Sequence changes in a minibinder for cyclic pyranopterin monophosphate synthase

The target is bacterial cyclic pyranopterin monophosphate synthase.

Target sequence: MPNKLSHLDEHGRARMVDVSHKPDTERIAVARGEVRMKKETLELIRAGQIKKGDVLTVAQIAGITASKRTSDLIPLCHPLPLSKIDVELALEDSLPGVVITATAKATGKTGVEMEALTAVSVAALTIYDMAKAAEKTMQIQNIRLVEKHGGQSGDVVNE

Starting binder: GEEERRQRLKRIRSLRKMLRIAEKAWDGDQGLAKPRLDAEDQKLVQDAIANYRAQLAAELAAL

The two are predicted to dock like this:
């Protein structure tokens, strides 16, 4: 076993896994998550927005920004320039709540699943923060990787 | 009336919060040695800031 799931050098310092021998490939990851809330809270978001989508837009911005800082937040992630990050938020009456979908793309040697998951997570936290005066019992839930394409381990689809 | 003013104050608070989030995203990125937002994302953030500022100014003028 590599020591502590990270390779350590002969002086006991952690080092990132060396991936320099892998070819660059197109990497795509889609993550999804939810902020579940009372129907009344969802209606306040829908009805109380200053302009349609204003709260969702700021959560989208927060998710995009966080995905580009994933290596600052998740210590074992390599810094990775994304070629694309989309963060989409939708009000979902049947949940009830907000459904968040992030799609990350990059060309590189490592996957982008952590960038997609980080985008969803921070967008969800932003929705929670914006609505917490109305409801402190919202649940950030079901954050998961739903699609992964590219790389040596192949594709994953998990709806 | 009092209800209209109360609703306006709620909108002002929400606009200030959203503006703060967008401004922090802009300032944090532009404060890096190499900004990480691409042109499309920069436009999204700048447009949001301009929109929230315009709405906030209109709401404050109407108090």
């Amino acid at each position: 076993m590599p020591n502590k799931l990270s390779h350590l050098d002969e002086h006991g310092r952690a080092r990132m896994v060396d991936v320099s021998h892998k070819p660059d490939t197109e990497r795509i990851a889609v993550a999804r998550g939810e902020v579940r809330m009372k129907k009344e809270t969802l209606e306040l978001i829908r009805a109380g927005q200053i302009k349609k989508g204003d709260v969702l837009t700021v959560a989208q911005i927060a998710g995009i920004t966080a995905s580009k800082r994933t290596s600052d937040l998740i210590p074992l992630c390599h810094p990775l320039p994304l070629s694309k990050i989309d963060v989409e938020l939708a009000l979902e009456d049947s949940l009830p709540g907000v459904v968040i979908t992030a799609t990350a793309k990059a060309t590189g040697k490592t996957g982008v699943e952590m960038e997609a998951l980080t985008a969803v997570s921070v967008a969800a936290l932003t929705i929670y923060d914006m609505a917490k005066a109305a409801e402190k019992t919202m649940q950030i839930q079901n954050i998961r990787l739903v699609e992964k394409h590219g790389g040596q381990s192949g594709d994953v689809v998990n709806e | 009336g009092e209800e209209e003013r109360r609703q306006r104050l709620k909108r002002i608070r929400s606009l200030r919060k959203m503006l703060r989030i967008a401004e922090k995203a802009w300032d944090g990125d532009q404060g890096l040695a190499k900004p990480r937002l691409d042109a499309e994302d920069q436009k999204l953030v700048q447009d949001a800031i301009a929109n929230y500022r315009a709405q906030l100014a209109a709401e404050l003028a109407a108090l």

All structures and binding effects here are computed, and only experiments could confirm them.

Problem: What is the verdict on I21M in the binder's first helix?

Solution: Beneficial, by prediction. Methionine keeps isoleucine's contact with the target's Val58, and its flexible chain may fit that hydrophobic surface better. Elsewhere, binder Tyr52 gains a hydrogen bond to the Val58 backbone, while binder Arg11 and Leu15 leave the target's Ile50. I21M is carried forward.

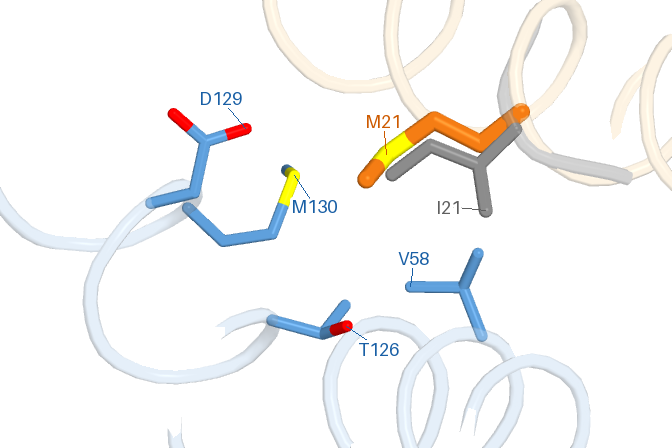
I21M near the target's Val58, Thr126, Asp129 and Met130, with the old side chain gray, the new one orange and target residues blue. Here and below, any dashes link polar atoms that lie close in one sampled model; the text follows the consensus of the predictions, so the two can differ.

Problem: With K17Q, would the binder lose grip on the target?

Solution: Yes, its predicted grip loosens sharply. Lys17, in the first helix, forms a salt bridge and a hydrogen bond with the target's Asp129 and rests against Met130. Neutral glutamine only grazes Met130. The lost pairing apparently outweighs any relief from moving a positive charge away from the target's Lys132.

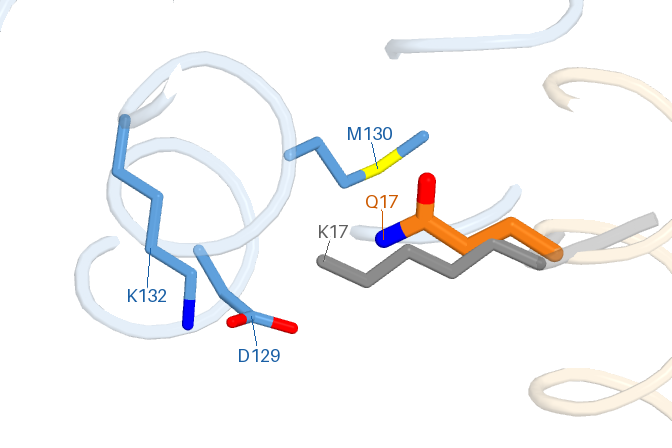
K17Q beside the target's Asp129, Met130 and Lys132.

Problem: Would A22L and L44F together strengthen the binder's grip?

Solution: No, the predicted grip is far weaker. Ala22, in the first helix, only brushes the target's Val58, while Leu44, in the second, lies against Gln60 and Ile61. With both enlarged, no reliable bound structure emerges. Crowding is plausible, but neither mutation can be singled out.

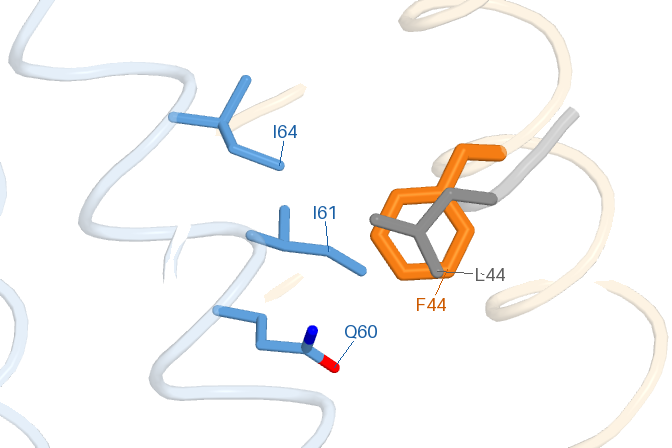
L44F near the target's Gln60, Ile61 and Ile64.

Problem: Would you call the D41E variant a stronger or weaker binder?

Solution: Stronger, as modelled. In the second helix, either acid touches the target's Ile64 and forms a salt bridge with Lys68, so the contacts do not explain the gain. Glutamate's longer reach or greater preference for helices may help. D41E joins the best design so far.

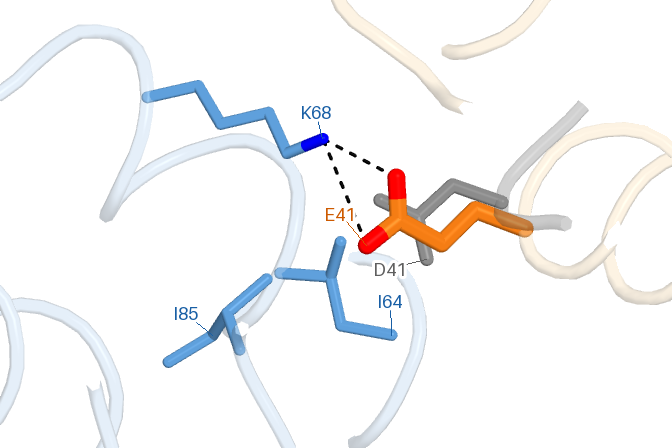
D41E near the target's Ile64, Lys68 and Ile85.

Problem: What does N51S do to binding?

Solution: Nothing notable; predicted binding holds steady. This second-helix position sits at the edge of the interface, where asparagine skims the target's Lys52 and serine skims Asp54. The best design so far is unchanged.

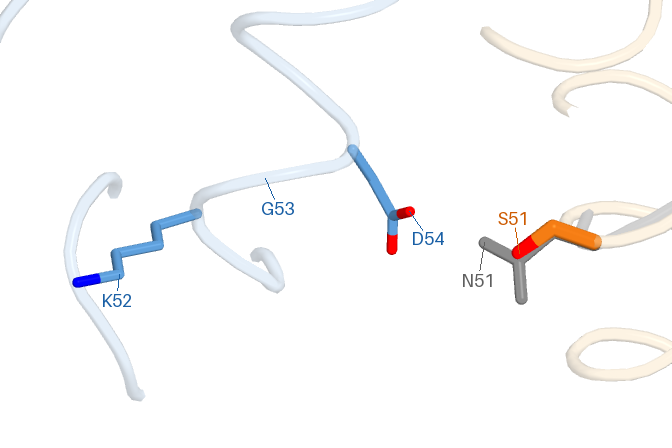
N51S beside the target's Lys52, Gly53 and Asp54.

Problem: Does Y52L reduce the binder's affinity?

Solution: No, computed affinity seems steady. Tyr52, in the second helix, hydrogen-bonds to the backbone of the target's Asp54. Leucine cannot make that bond but nestles against the same residue, perhaps an even trade. The best design so far retains tyrosine.

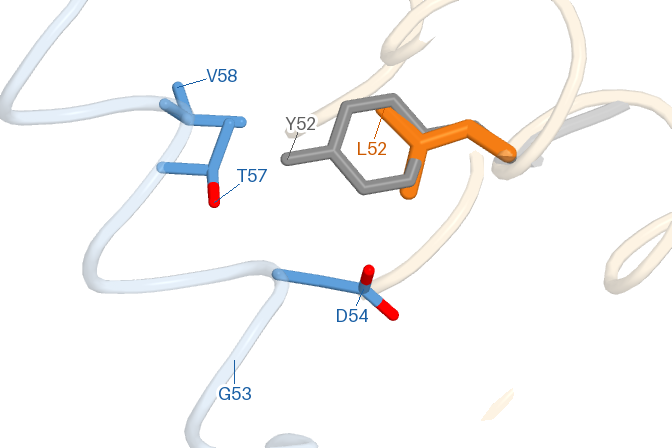
Y52L near the target's Gly53, Asp54, Thr57 and Val58.

Problem: What is the verdict on N51S and Y52L together?

Solution: Beneficial in the prediction, although neither helps alone. Ser51 lightly touches the target's loop from Ile50 to Gly53, and Leu52 settles against Gly53. Binder Asp47 now meets the target's Lys52 in a salt bridge, though binder Lys43 also nears that positive charge. The smaller side chains may together let helix and loop fit more closely. Both mutations are carried forward.

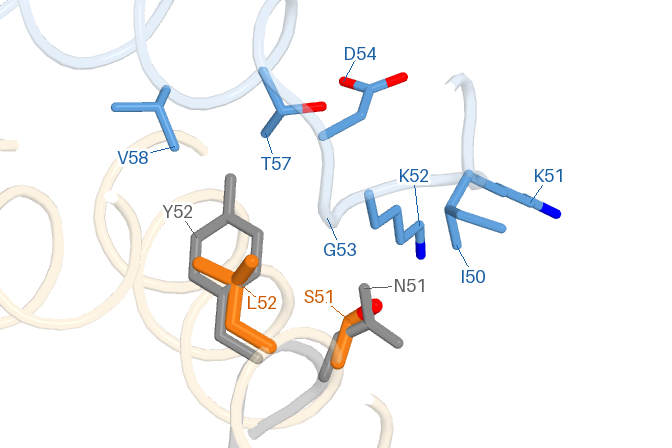
N51S and Y52L by the target's Ile50 to Asp54, Thr57 and Val58.

Problem: Would the E41K variant lose grip on the target?

Solution: Yes, its modelled grip loosens greatly. Glu41 lies against the target's Ile64 and pairs with Lys68, whereas the lysine variant has no dependable bound arrangement. Reversing the charge probably turns attraction into repulsion.

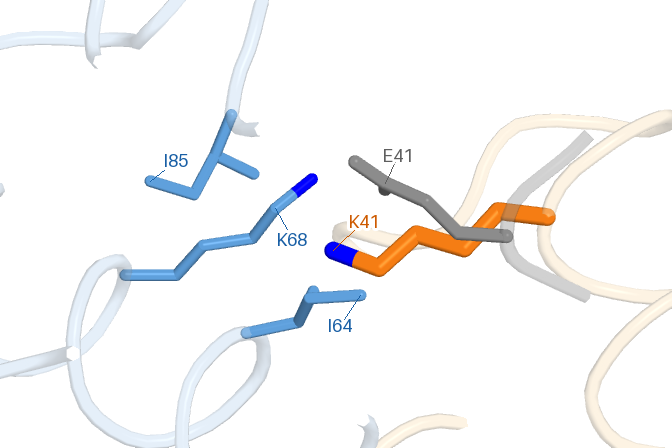
E41K, laid onto the earlier design's pose, near the target's Ile64, Lys68 and Ile85.

Problem: Would R36H strengthen how the binder grips the target?

Solution: No, it is predicted to weaken the grip greatly. From the binder's loop, Arg36 forms a salt bridge with the target's Asp72, and both lies along and hydrogen-bonds to Lys68. Histidine keeps only the hydrogen bond from its own backbone to Lys68. Shorter and mostly uncharged, it seems unable to replace arginine, despite new contacts between the binder's loop and the target's Arg69.

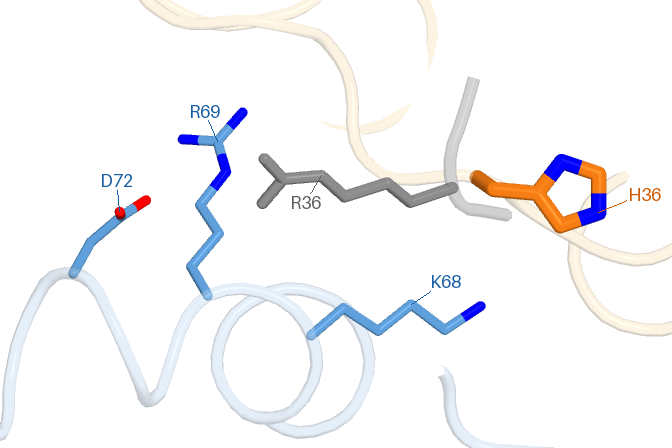
R36H beside the target's Lys68, Arg69 and Asp72.

Problem: Would L44N give a stronger or weaker binder?

Solution: Much weaker, by prediction. Leu44 covers the target's Gln60 and Ile61, while asparagine makes no lasting contact. A small polar side chain probably leaves this largely nonpolar patch poorly covered.

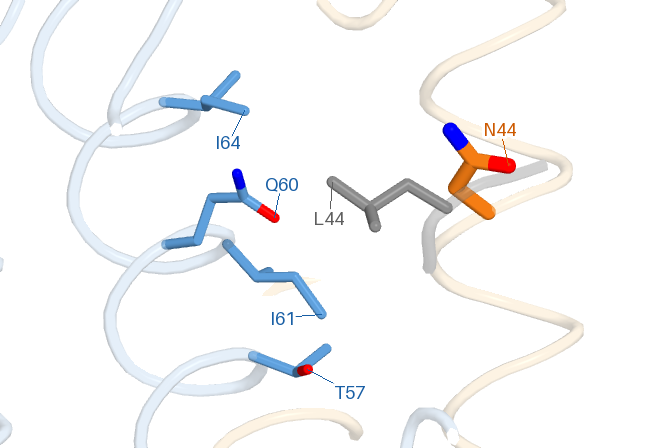
L44N near the target's Thr57, Gln60, Ile61 and Ile64.

Problem: What does L44W do to binding?

Solution: It greatly weakens predicted binding. Tryptophan keeps leucine's partners and also reaches the target's Thr57 and Ile64. However, binder Glu41 no longer rests on Ile64, nor binder Asp47 on the target's Lys52. The large ring may displace its neighbors, so touching more of the target need not mean fitting better.

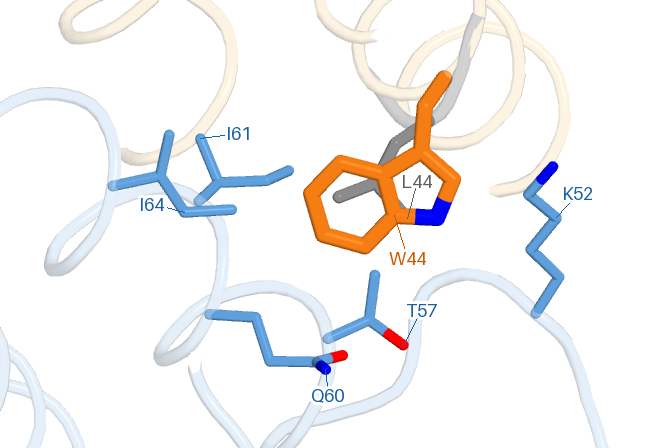
L44W near the target's Lys52, Thr57, Gln60, Ile61 and Ile64.

Problem: Does D47S reduce the binder's affinity?

Solution: Yes, computed affinity decreases. Asp47, in the second helix, touches and pairs with the target's Lys52, while serine has no stable partner. Losing the negative charge is the likely cause.

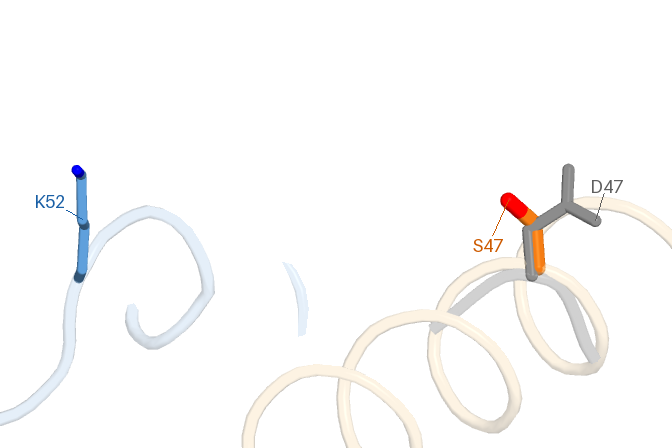
D47S beside the target's Lys52.

Problem: What is the verdict on D47N?

Solution: Strongly detrimental, as modelled. Asparagine is about the size of aspartate yet also loses the target's Lys52, suggesting that charge is what matters. Binder Leu37 also leaves the target's Lys68, and binder Gln55 loses its hydrogen bond to Gly53, which may explain why this design fares worse than the serine one.

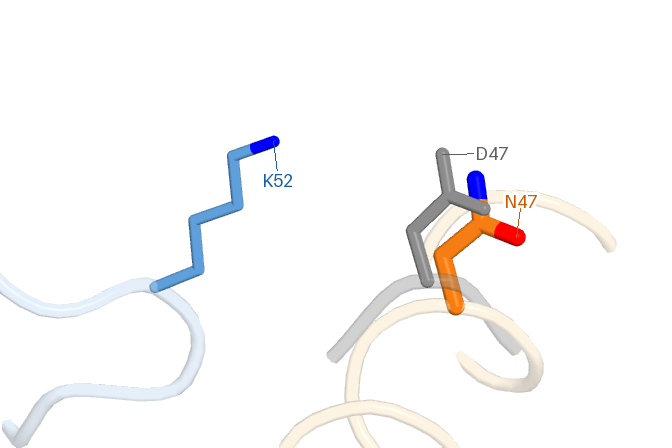
D47N beside the target's Lys52.

Problem: With L52D, would the binder lose grip on the target?

Solution: Yes, the predicted grip is far looser. Leu52 sits against the target's Gly53, but with aspartate no credible complex emerges. Tyrosine and leucine are both tolerated here, so a short, charged side chain near the target's Asp54 may suffer from repulsion and from being shielded from water.

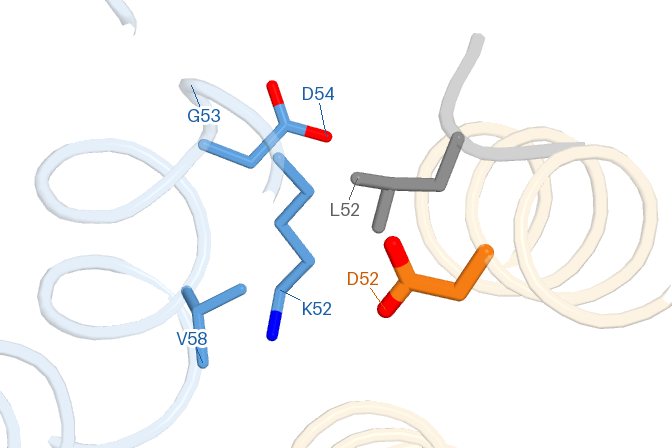
L52D near the target's Lys52, Gly53, Asp54 and Val58.

Problem: Would D38W strengthen the binder's grip?

Solution: No, it weakens the modelled grip. Asp38, in the binder's loop, only brushes the target's Lys68. Tryptophan spreads over Lys68 and the stretch from Leu82 to Ile85, while binder Leu37 loses its hold on Lys68. The added surface may not repay a disturbed loop and the loss of an acid near the target's lysines.

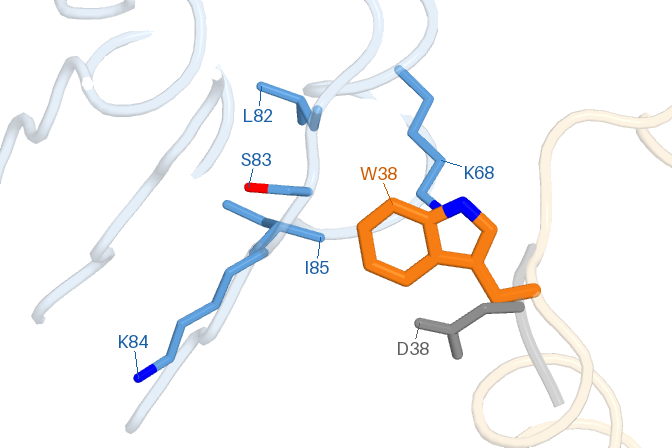
D38W near the target's Lys68, Leu82, Ser83, Lys84 and Ile85.

Problem: Would D47Y with A48P give a stronger or weaker binder?

Solution: Much weaker, by prediction. Binder Asp47 pairs with the target's Lys52, and binder Ala48 shares a backbone hydrogen bond with it. The variant has no trustworthy bound structure. Tyrosine removes the charge and proline tends to break helices, but their effects cannot be separated here.

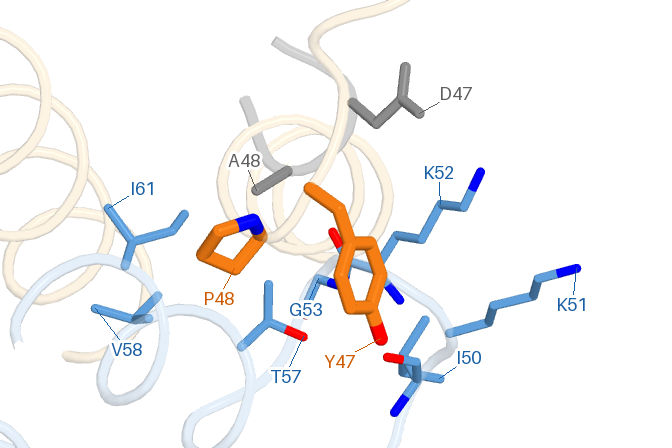
D47Y and A48P, laid onto the earlier design's pose, near the target's Ile50 to Gly53, Thr57, Val58 and Ile61.

The best design overall carries I21M, D41E, N51S and Y52L, and is predicted to bind far better than the starting binder.

Final binder: GEEERRQRLKRIRSLRKMLRMAEKAWDGDQGLAKPRLDAEEQKLVQDAIASLRAQLAAELAAL

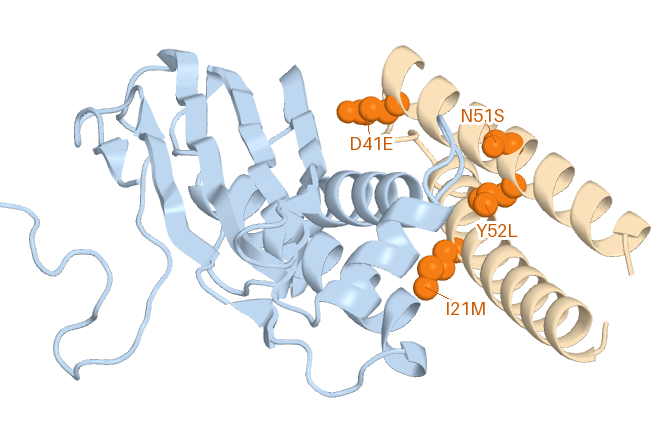
The final complex, with the target pale blue, the binder pale orange and side chains that differ from the start as orange spheres.

The predictions favor a binder with well-fitted hydrophobic side chains on the target's helices. Binder Met21 covers the target's Val58 and Met130, and binder Leu44 covers Gln60 and Ile61. Binder Met18 and Val45 add to this surface, though neither is varied here. Beside the target's Ile50 to Gly53 loop, binder Ser51 and Leu52 are favored as a pair.

Around these contacts, the predictions favor complementary charges: binder Lys17 for the target's Asp129, Arg36 for Asp72, Glu41 for Lys68 and Asp47 for Lys52. Binder Glu40, also not varied, pairs with the target's Lys84. The predictions argue against neutralizing or reversing the tested charges, putting a small polar residue or a bulky ring at binder position 44, placing aspartate at 52, or adding tryptophan at 38 merely to cover more surface.